Mutations in an antibody Fv directed at a bacterial polysialic acid O-acetyltransferase

The site on this bacterial polysialic acid O-acetyltransferase posed a problem of mixed chemistry. Formed mostly by loops, it placed acidic and basic side chains among small nonpolar patches, so a binder had to cover hydrophobic surface while accommodating charges of both signs.

Target sequence: MEVVILNNLIKDAKYLDIKSAPVVIEDHVWIGFNVAILKRVTIGKVAIIGAGSVVTQDVEPFTVVAGNPAKIIKRL

Starting Fv: VH: QVQLQESGPGLVKPSQTLSLTCSFSGFEFTFKPIKLGWIRQPSGKGLEWLAYINPDDDTDYNPSLKSRLTISKDTSKNQVSLKITSVTAADTAVYFCARAYFNNFDYWGQGTLVTVSS VL: DIQMTQSTSSLSASVGDRVTITCRASQRIENLLAWYQQKPGKAVKLLIYYASYLQSGVPSRFSGSGSGTDYTLTISSLQQEDFATYFCQQHHSSPITFGQGTKLEIK

Predicted structure:
């Protein structure tokens, strides 16, 4: 299991393709402190990831997820 | 400039296997939330989803047809294929290849007509 | 399976009209609904996703609304190129299912 750890990425994100751990973060994503994202996960645009979350699956656009494993807590 | 082009036999006899191919271009089939799939429409009727496949070979099939369907991909040729076994007249339809992004079909081919007739 | 019902199969309207097309799901689908436009001889086009978000390149006269089981596509001022068949689609649960379609015809 390979993991990408994002230690503090809180802002409107531009599209990112992280080559070393194929994690895709689309536009305008917010990511809280100490989030772990498994490899080959795509975070859809305008998604919000709660602090301390472990993201194990793709995150749909326009959703808020949190927890370990991260689950949808609301739709925007 | 995402493009999808279906290719099929046009006419198939009952009990035979229908083979369809979708050639795609204008995007890389590497993002897991991108799926390629097949949707059909009998003449004058609604749309019926058949199957889709993602870059990791995760597949999903319409359970009403699952025993007769096989979806596969050939990444070296930028193609996705569907086979339907034991066809009958009920399988006569226009067959669409479509791309899904998080399960919303954002690009469709023009469709190919397949007629099942003796 | 979730059935998607478009109660109106055909609708006549004139250029400039405000048109609404409805879609009802057999259970709650949490806004996981898309609208498509189909014209003869042309590729099907995605208009609206997640019930209310406009797909890139789609004119702003198209809008979507609804929640729970009841969803609506609205065309605020109908144009000549909008005469087509419109389908809703849910992806809340597999299998993916579509409404039967509503054909919008010139009056």
């Amino acid at each position: 299991m390979e993991v990408v750890i994002l230690n503090n990425l809180i802002k409107d994100a531009k599209y990112l393709d992280i080559k070393s751990a194929p994690v895709v973060i689309e536009d305008h994503v917010w990511i809280g402190f100490n989030v772990a994202i498994l490899k080959r996960v795509t975070i859809g645009k305008v998604a919000i990831i709660g602090a301390g979350s472990v993201v194990t699956q793709d995150v749909e656009p326009f959703t808020v997820v949190a927890g370990n494993p991260a689950k949808i807590i609301k739709r925007l | 400039q995402v493009q999808l082009q279906e290719s099929g036999p046009g006419l198939v006899k009952p009990s035979q296997t229908l083979s369809l191919t979708c050639s795609f271009s204008g995007f890389e089939f590497t993002f897991k939330p991108i799926k390629l799939g097949w949707i059909r429409q009998p003449s004058g009727k609604g749309l019926e989803w058949l199957a889709y496949i993602n870059p990791d070979d995760d597949t999903d099939y319409n359970p009403s047809l699952k025993s007769r369907l096989t979806i596969s991909k050939d990444t070296s040729k930028n193609q996705v294929s569907l086979k339907i076994t034991s066809v009958t007249a009920a399988d006569t339809a226009v067959y669409f290849c479509a791309r899904a992004y998080f399960n919303n079909f954002d690009y469709w081919g023009q469709g190919t007509l397949v007629t099942v007739s003796s | 399976d979730i059935q998607m019902t478009q109660s109106t199969s055909s609708l006549s309207a004139s250029v400039g009209d405000r048109v609404t097309i409805t879609c009802r799901a057999s259970q709650r689908i949490e806004n996981l609904l898309a609208w498509y436009q189909q014209k003869p001889g042309k590729a099907v086009k995605l208009l609206i996703y997640y019930a209310s978000y406009l797909q890139s390149g789609v004119p702003s006269r198209f809008s979507g609304s609804g929640s729970g089981t009841d969803y609506t596509l609205t065309i605020s001022s109908l144009q000549q190129e909008d005469f087509a068949t419109y389908f809703c689609q849910q992806h809340h649960s597999s299998p993916i299912t579509f409404g039967q379609g509503t054909k919008l015809e010139i009056k």

All structures and effects reported here were computed by a structure prediction model, and real binding may differ. The prefixes H: and L: mark the antibody's heavy and light chains, each numbered sequentially, and unprefixed residues belong to the target. Each candidate was made from, and compared with, the best design so far, termed the template.

1. In CDR-L1, L:leucine 32, which rested against Arg75, was mutated to tryptophan. Predicted affinity decreased, and the starting design remained the template. The candidate could not be placed reliably on the target, so contacts offered no explanation, although the indole may have been too bulky.

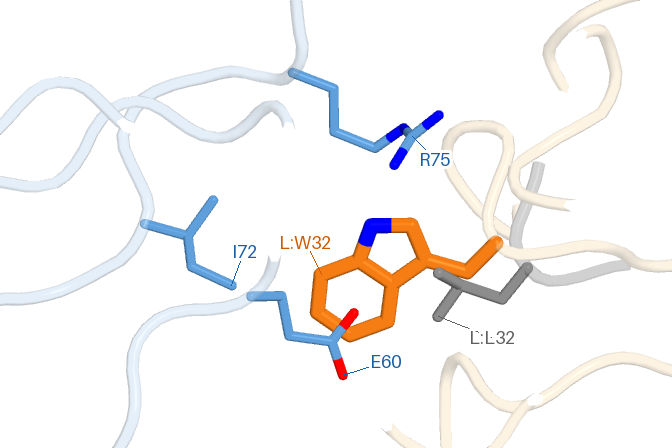
L:leucine 32 to tryptophan near Glu60, Ile72 and Arg75, with the old side chain gray, the new one orange and target residues blue. Dashes in these pictures mark polar contacts in a single prediction; a bond that most other predictions lack is treated as absent in the text.

2. The mutation H:proline 33 to tyrosine replaced a CDR-H1 residue lying against Thr42 and Asp58. The candidate was predicted to bind worse and was dropped. Its pose was uncertain; possibly a large aromatic ring did not fit where compact proline had.

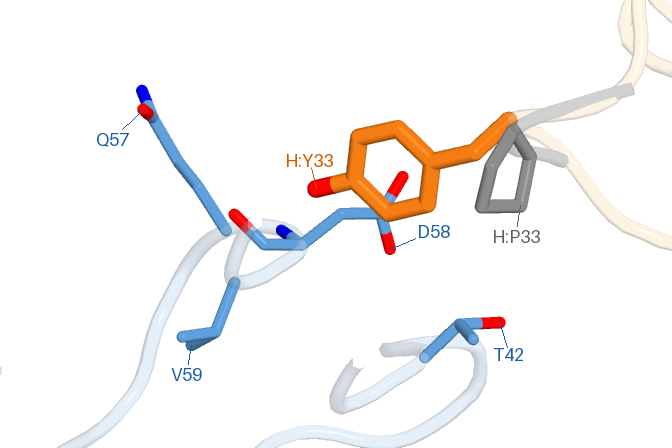
H:proline 33 to tyrosine, overlaid on the template's pose, with Thr42, Gln57, Asp58 and Val59.

3. In CDR-H3, H:phenylalanine 102, whose ring covered Gly44, Asp58, Val59, Glu60 and Pro61, was changed to asparagine. This was expected to reduce affinity and was not kept. No dependable pose emerged, but a small polar amide would probably replace little of the ring's broad packing.

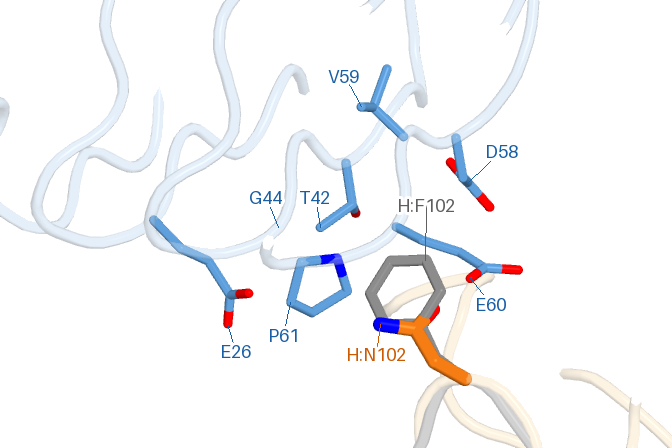
H:phenylalanine 102 to asparagine, overlaid on the template's pose, with Gly44 and Asp58 through Pro61.

4. This candidate combined H:threonine 30 to isoleucine, H:phenylalanine 31 to asparagine and H:proline 33 to alanine. The threonine's backbone had hydrogen-bonded to Arg40, the phenylalanine had touched Val24, and the proline had met Thr42 and Asp58. Predicted affinity was essentially unchanged, and the template stood. H:Ile30 and H:Asn31 lay against Arg40, and the asparagine hydrogen-bonded to Thr42 and the backbones of Pro22 and Arg40. H:Ala33 kept proline's contacts and added a backbone hydrogen bond to Asp58. The cost of desolvating polar groups, with contacts lost at Pro61 and Leu76, may have offset the new bonds.

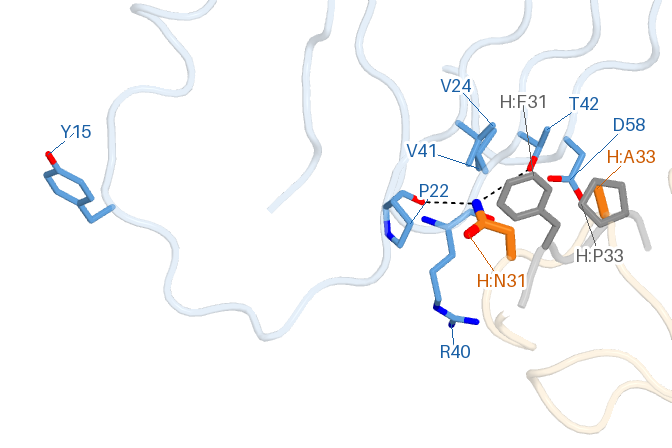
H:phenylalanine 31 to asparagine and H:proline 33 to alanine, with Pro22, Val24, Arg40, Thr42 and Asp58.

5. L:leucine 32, the neighbor of Arg75, was mutated to glutamate. The candidate was predicted to bind more weakly and was set aside. Despite the prospect of a salt bridge, no reliable pose was found. Together with the tryptophan result, this suggested a preference for a medium-sized nonpolar side chain against the arginine.

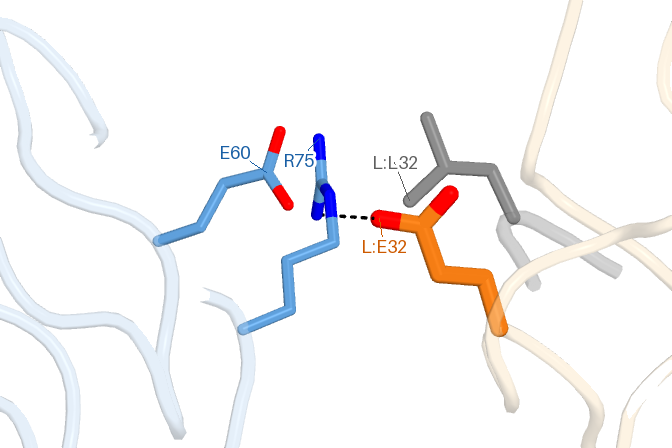
L:leucine 32 to glutamate, with Glu60 and Arg75.

6. H:phenylalanine 31, in contact with Val24, was changed to isoleucine. Predicted affinity increased, and the candidate became the template. The isoleucine only grazed Val24, Glu26, Arg40 and Thr42, while the adjacent H:Lys32 gained packing against Asp58. A smaller hydrophobic side chain may have let CDR-H1 settle more comfortably.

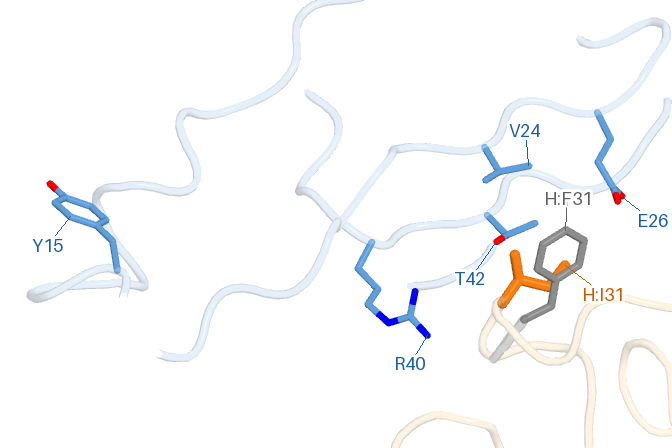
H:phenylalanine 31 to isoleucine, with Val24, Glu26, Arg40 and Thr42.

7. H:lysine 32 to arginine was combined with two CDR-L2 mutations, L:tyrosine 50 to isoleucine and L:tyrosine 53 to arginine. The lysine had lain against Arg40 and Asp58, L:Tyr50 against Pro61 and Phe62, and L:Tyr53 against Phe62 while hydrogen-bonding to the Leu76 backbone. The candidate was predicted to bind more tightly, and all three mutations were carried forward. H:Arg32 made a salt bridge with Asp58 and a hydrogen bond to the Arg40 backbone, L:Ile50 touched Phe62, and L:Arg53 preserved its predecessor's contacts. H:Ile31 also closed onto Val24. The ability of a guanidinium group to engage several acceptors plausibly helped, but no mutation was tested alone.

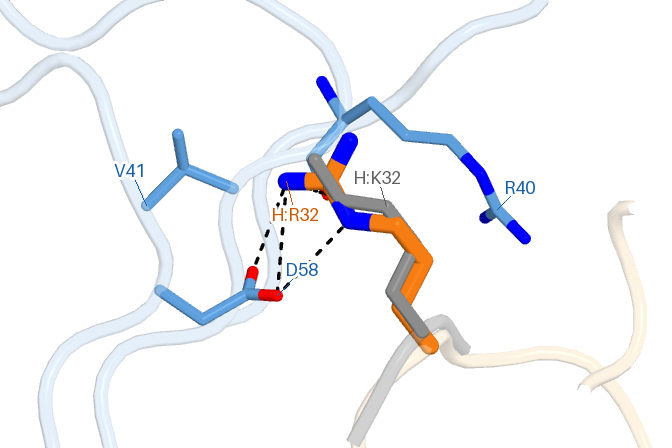
H:lysine 32 to arginine, with Arg40, Val41 and Asp58.

8. H:phenylalanine 105, a CDR-H3 residue without persistent target contact, was mutated to leucine. The change was predicted to be harmless but brought no gain and was not adopted. Leucine likewise stayed clear of the target, which probably explained the tolerance, although H:Ile31 lost its contact with Val24.

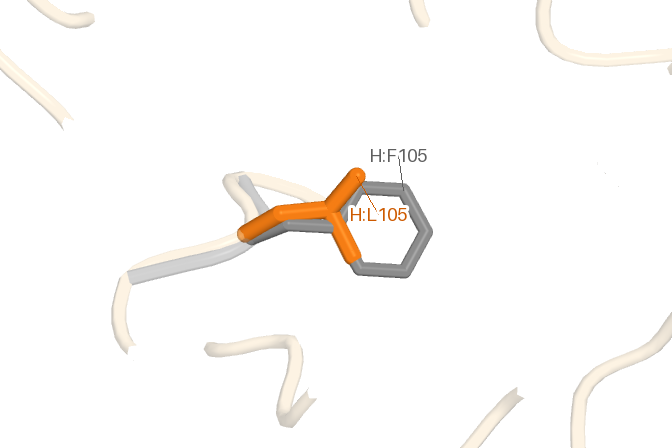
H:phenylalanine 105 to leucine, with no target residue near enough to be drawn.

9. H:isoleucine 31, which sat against Val24, was changed to threonine. Predicted affinity decreased, and isoleucine was retained. Threonine merely brushed Val24 and Thr42, and H:Arg32 lost its packing against Asp58. Because both side chains are beta-branched, isoleucine's greater nonpolar surface seemed to matter more than branching.

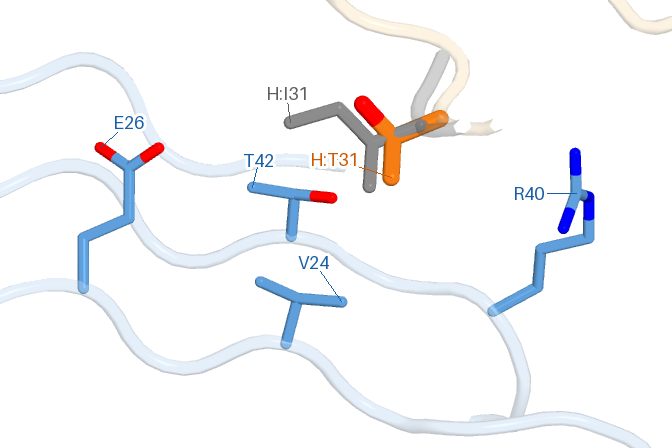
H:isoleucine 31 to threonine, with Val24, Glu26, Arg40 and Thr42.

10. This candidate carried L:glutamate 30 to tyrosine, L:leucine 32 to histidine and L:arginine 53 to valine. The glutamate had formed a salt bridge with Arg75, the leucine had rested on that same residue, and L:Arg53 had engaged Phe62 and the Leu76 backbone. The combination was predicted to be harmful and was discarded. L:His32 hydrogen-bonded to Glu60 and Arg75, but L:Tyr30 scarcely reached Arg75, L:Val53 kept only Phe62, and L:Tyr49 parted from Phe62. Losing the salt bridge and the bond to Leu76 may have outweighed the gains, though individual effects could not be separated.

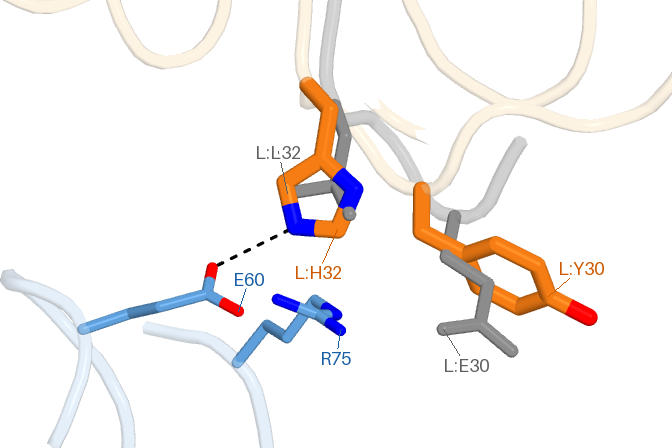
L:leucine 32 to histidine and L:glutamate 30 to tyrosine, with Glu60 and Arg75.

11. H:isoleucine 31, beside Val24, was mutated to tyrosine. The candidate was predicted to bind far worse and was rejected. The ring contacted Tyr15, Val24 and Glu26 and hydrogen-bonded to Glu26, but H:Thr30 and H:Arg32 both lost their hydrogen bonds to Arg40. Accommodating the larger residue apparently pulled the loop away from its other partners.

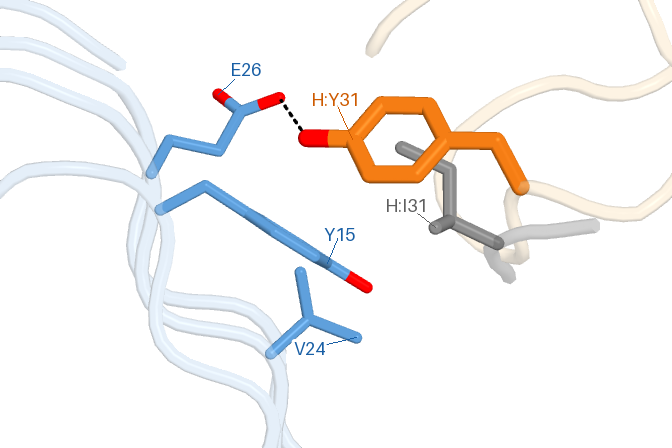
H:isoleucine 31 to tyrosine, with the template overlaid on the new pose beside Tyr15, Val24 and Glu26.

12. In CDR-H3, H:tyrosine 101, which hydrogen-bonded to Glu26 and lay against both it and Pro61, was changed to lysine. The mutation was expected to enhance affinity and entered the template. Lysine formed a salt bridge with Glu26, suggesting that a complementary charge was worth more here than aromatic packing.

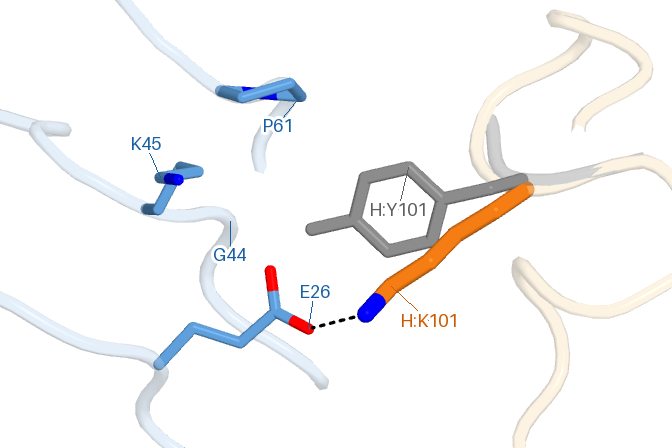
H:tyrosine 101 to lysine, with Glu26, Gly44, Lys45 and Pro61.

13. The mutation H:phenylalanine 102 to glycine concerned the ring spanning Gly44, Val59, Glu60 and Pro61. Predicted affinity decreased sharply, and the template was kept. As with asparagine, the complex could not be modelled with confidence, consistent with the ring acting as a central anchor.

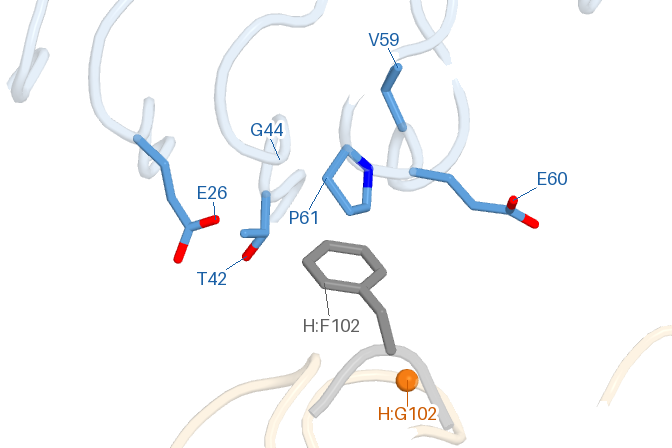
H:phenylalanine 102 to glycine, overlaid on the template's pose, with Gly44, Val59, Glu60 and Pro61.

14. The framework residue L:tyrosine 49, which leaned on Phe62, was mutated to isoleucine. The candidate was predicted to bind much more weakly and was dropped. Isoleucine lost Phe62 and made only glancing contact with Glu60, probably because it lacked the reach and flat face of the ring.

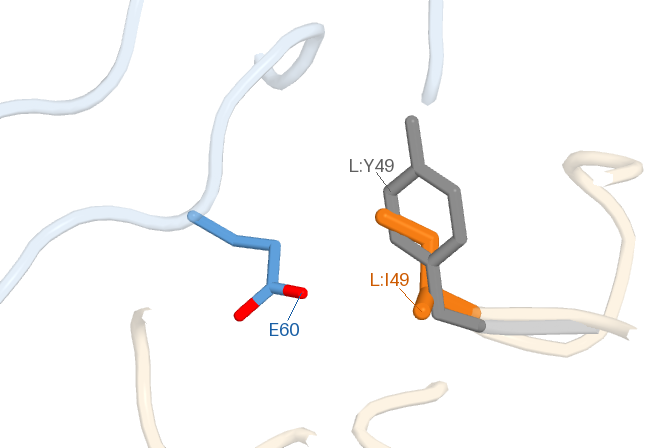
L:tyrosine 49 to isoleucine, with the template overlaid on the new pose beside Glu60.

15. L:leucine 32 to tryptophan, L:isoleucine 50 to phenylalanine and L:arginine 53 to methionine were introduced together. The leucine had touched Arg75, the isoleucine Pro61 and Phe62, and the arginine Phe62 and the Leu76 backbone. The set was expected to reduce affinity greatly and was not retained. L:Trp32 met Glu60 and Ile72 instead of Arg75, L:Phe50 kept the existing contacts, and L:Met53 held Phe62 without bonding to Leu76. Tryptophan alone had been unfavorable and probably contributed, but the share of the others was unresolved.

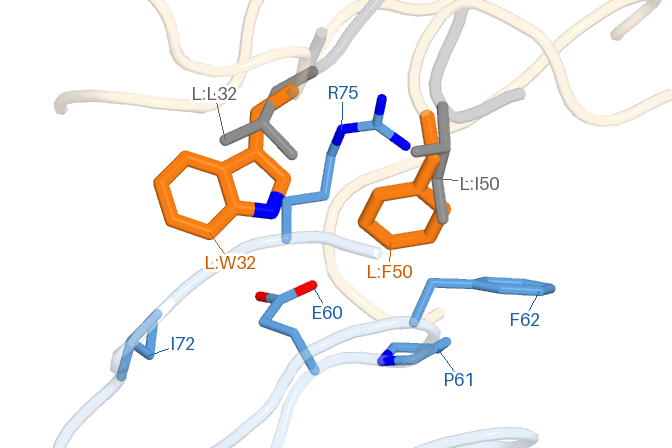
L:isoleucine 50 to phenylalanine and L:leucine 32 to tryptophan, with Glu60, Pro61, Phe62, Ile72 and Arg75.

16. H:arginine 32, which paired with Asp58 while lying against the like-charged Arg40, was changed to serine. This was predicted to be very harmful, and arginine stayed. Serine made only a hydrogen bond to Asp58, so any relief of repulsion seemed too small to repay the lost salt bridge and packing.

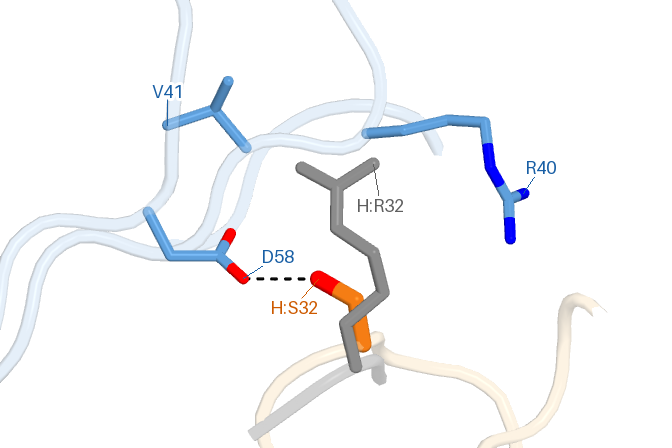
H:arginine 32 to serine, with Arg40, Val41 and Asp58.

The best design was candidate 12, which was predicted to bind far better than the starting Fv and had a confidently modelled interface. It differed from the start in carrying H:Ile31, H:Arg32, H:Lys101, L:Ile50 and L:Arg53.

Final Fv: VH: QVQLQESGPGLVKPSQTLSLTCSFSGFEFTIRPIKLGWIRQPSGKGLEWLAYINPDDDTDYNPSLKSRLTISKDTSKNQVSLKITSVTAADTAVYFCARAKFNNFDYWGQGTLVTVSS VL: DIQMTQSTSSLSASVGDRVTITCRASQRIENLLAWYQQKPGKAVKLLIYIASRLQSGVPSRFSGSGSGTDYTLTISSLQQEDFATYFCQQHHSSPITFGQGTKLEIK

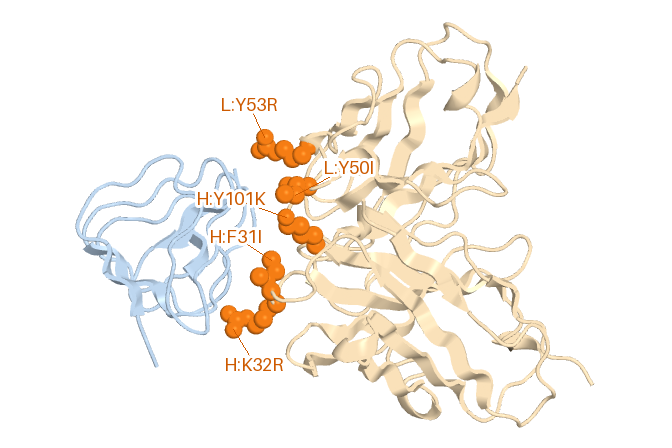
The whole final complex, with the target pale blue, the binder pale orange and side chains that differ from the start as orange spheres.

Overall, the predictions favored nonpolar packing supported by matched charges. Aromatic rings were preferred at H:102, over Gly44 and Val59 through Pro61, and at L:49, against Phe62. Long cationic side chains suited H:32 and H:101, opposite Asp58 and Glu26, while the acidic H:Asp56 and L:Glu30, neither varied alone, paired with Arg40 and Arg75. Medium-sized aliphatic residues fared best at L:32 and H:31, although the latter's contact with Val24 was intermittent. Evidence from combined mutations alone pointed to a residue at L:53 that could both touch Phe62 and hydrogen-bond to the Leu76 backbone. The predictions disfavored bulky aromatics at H:31, H:33 and L:32, small replacements at H:32 and H:102, and new hydrogen bonds gained at the expense of established contacts.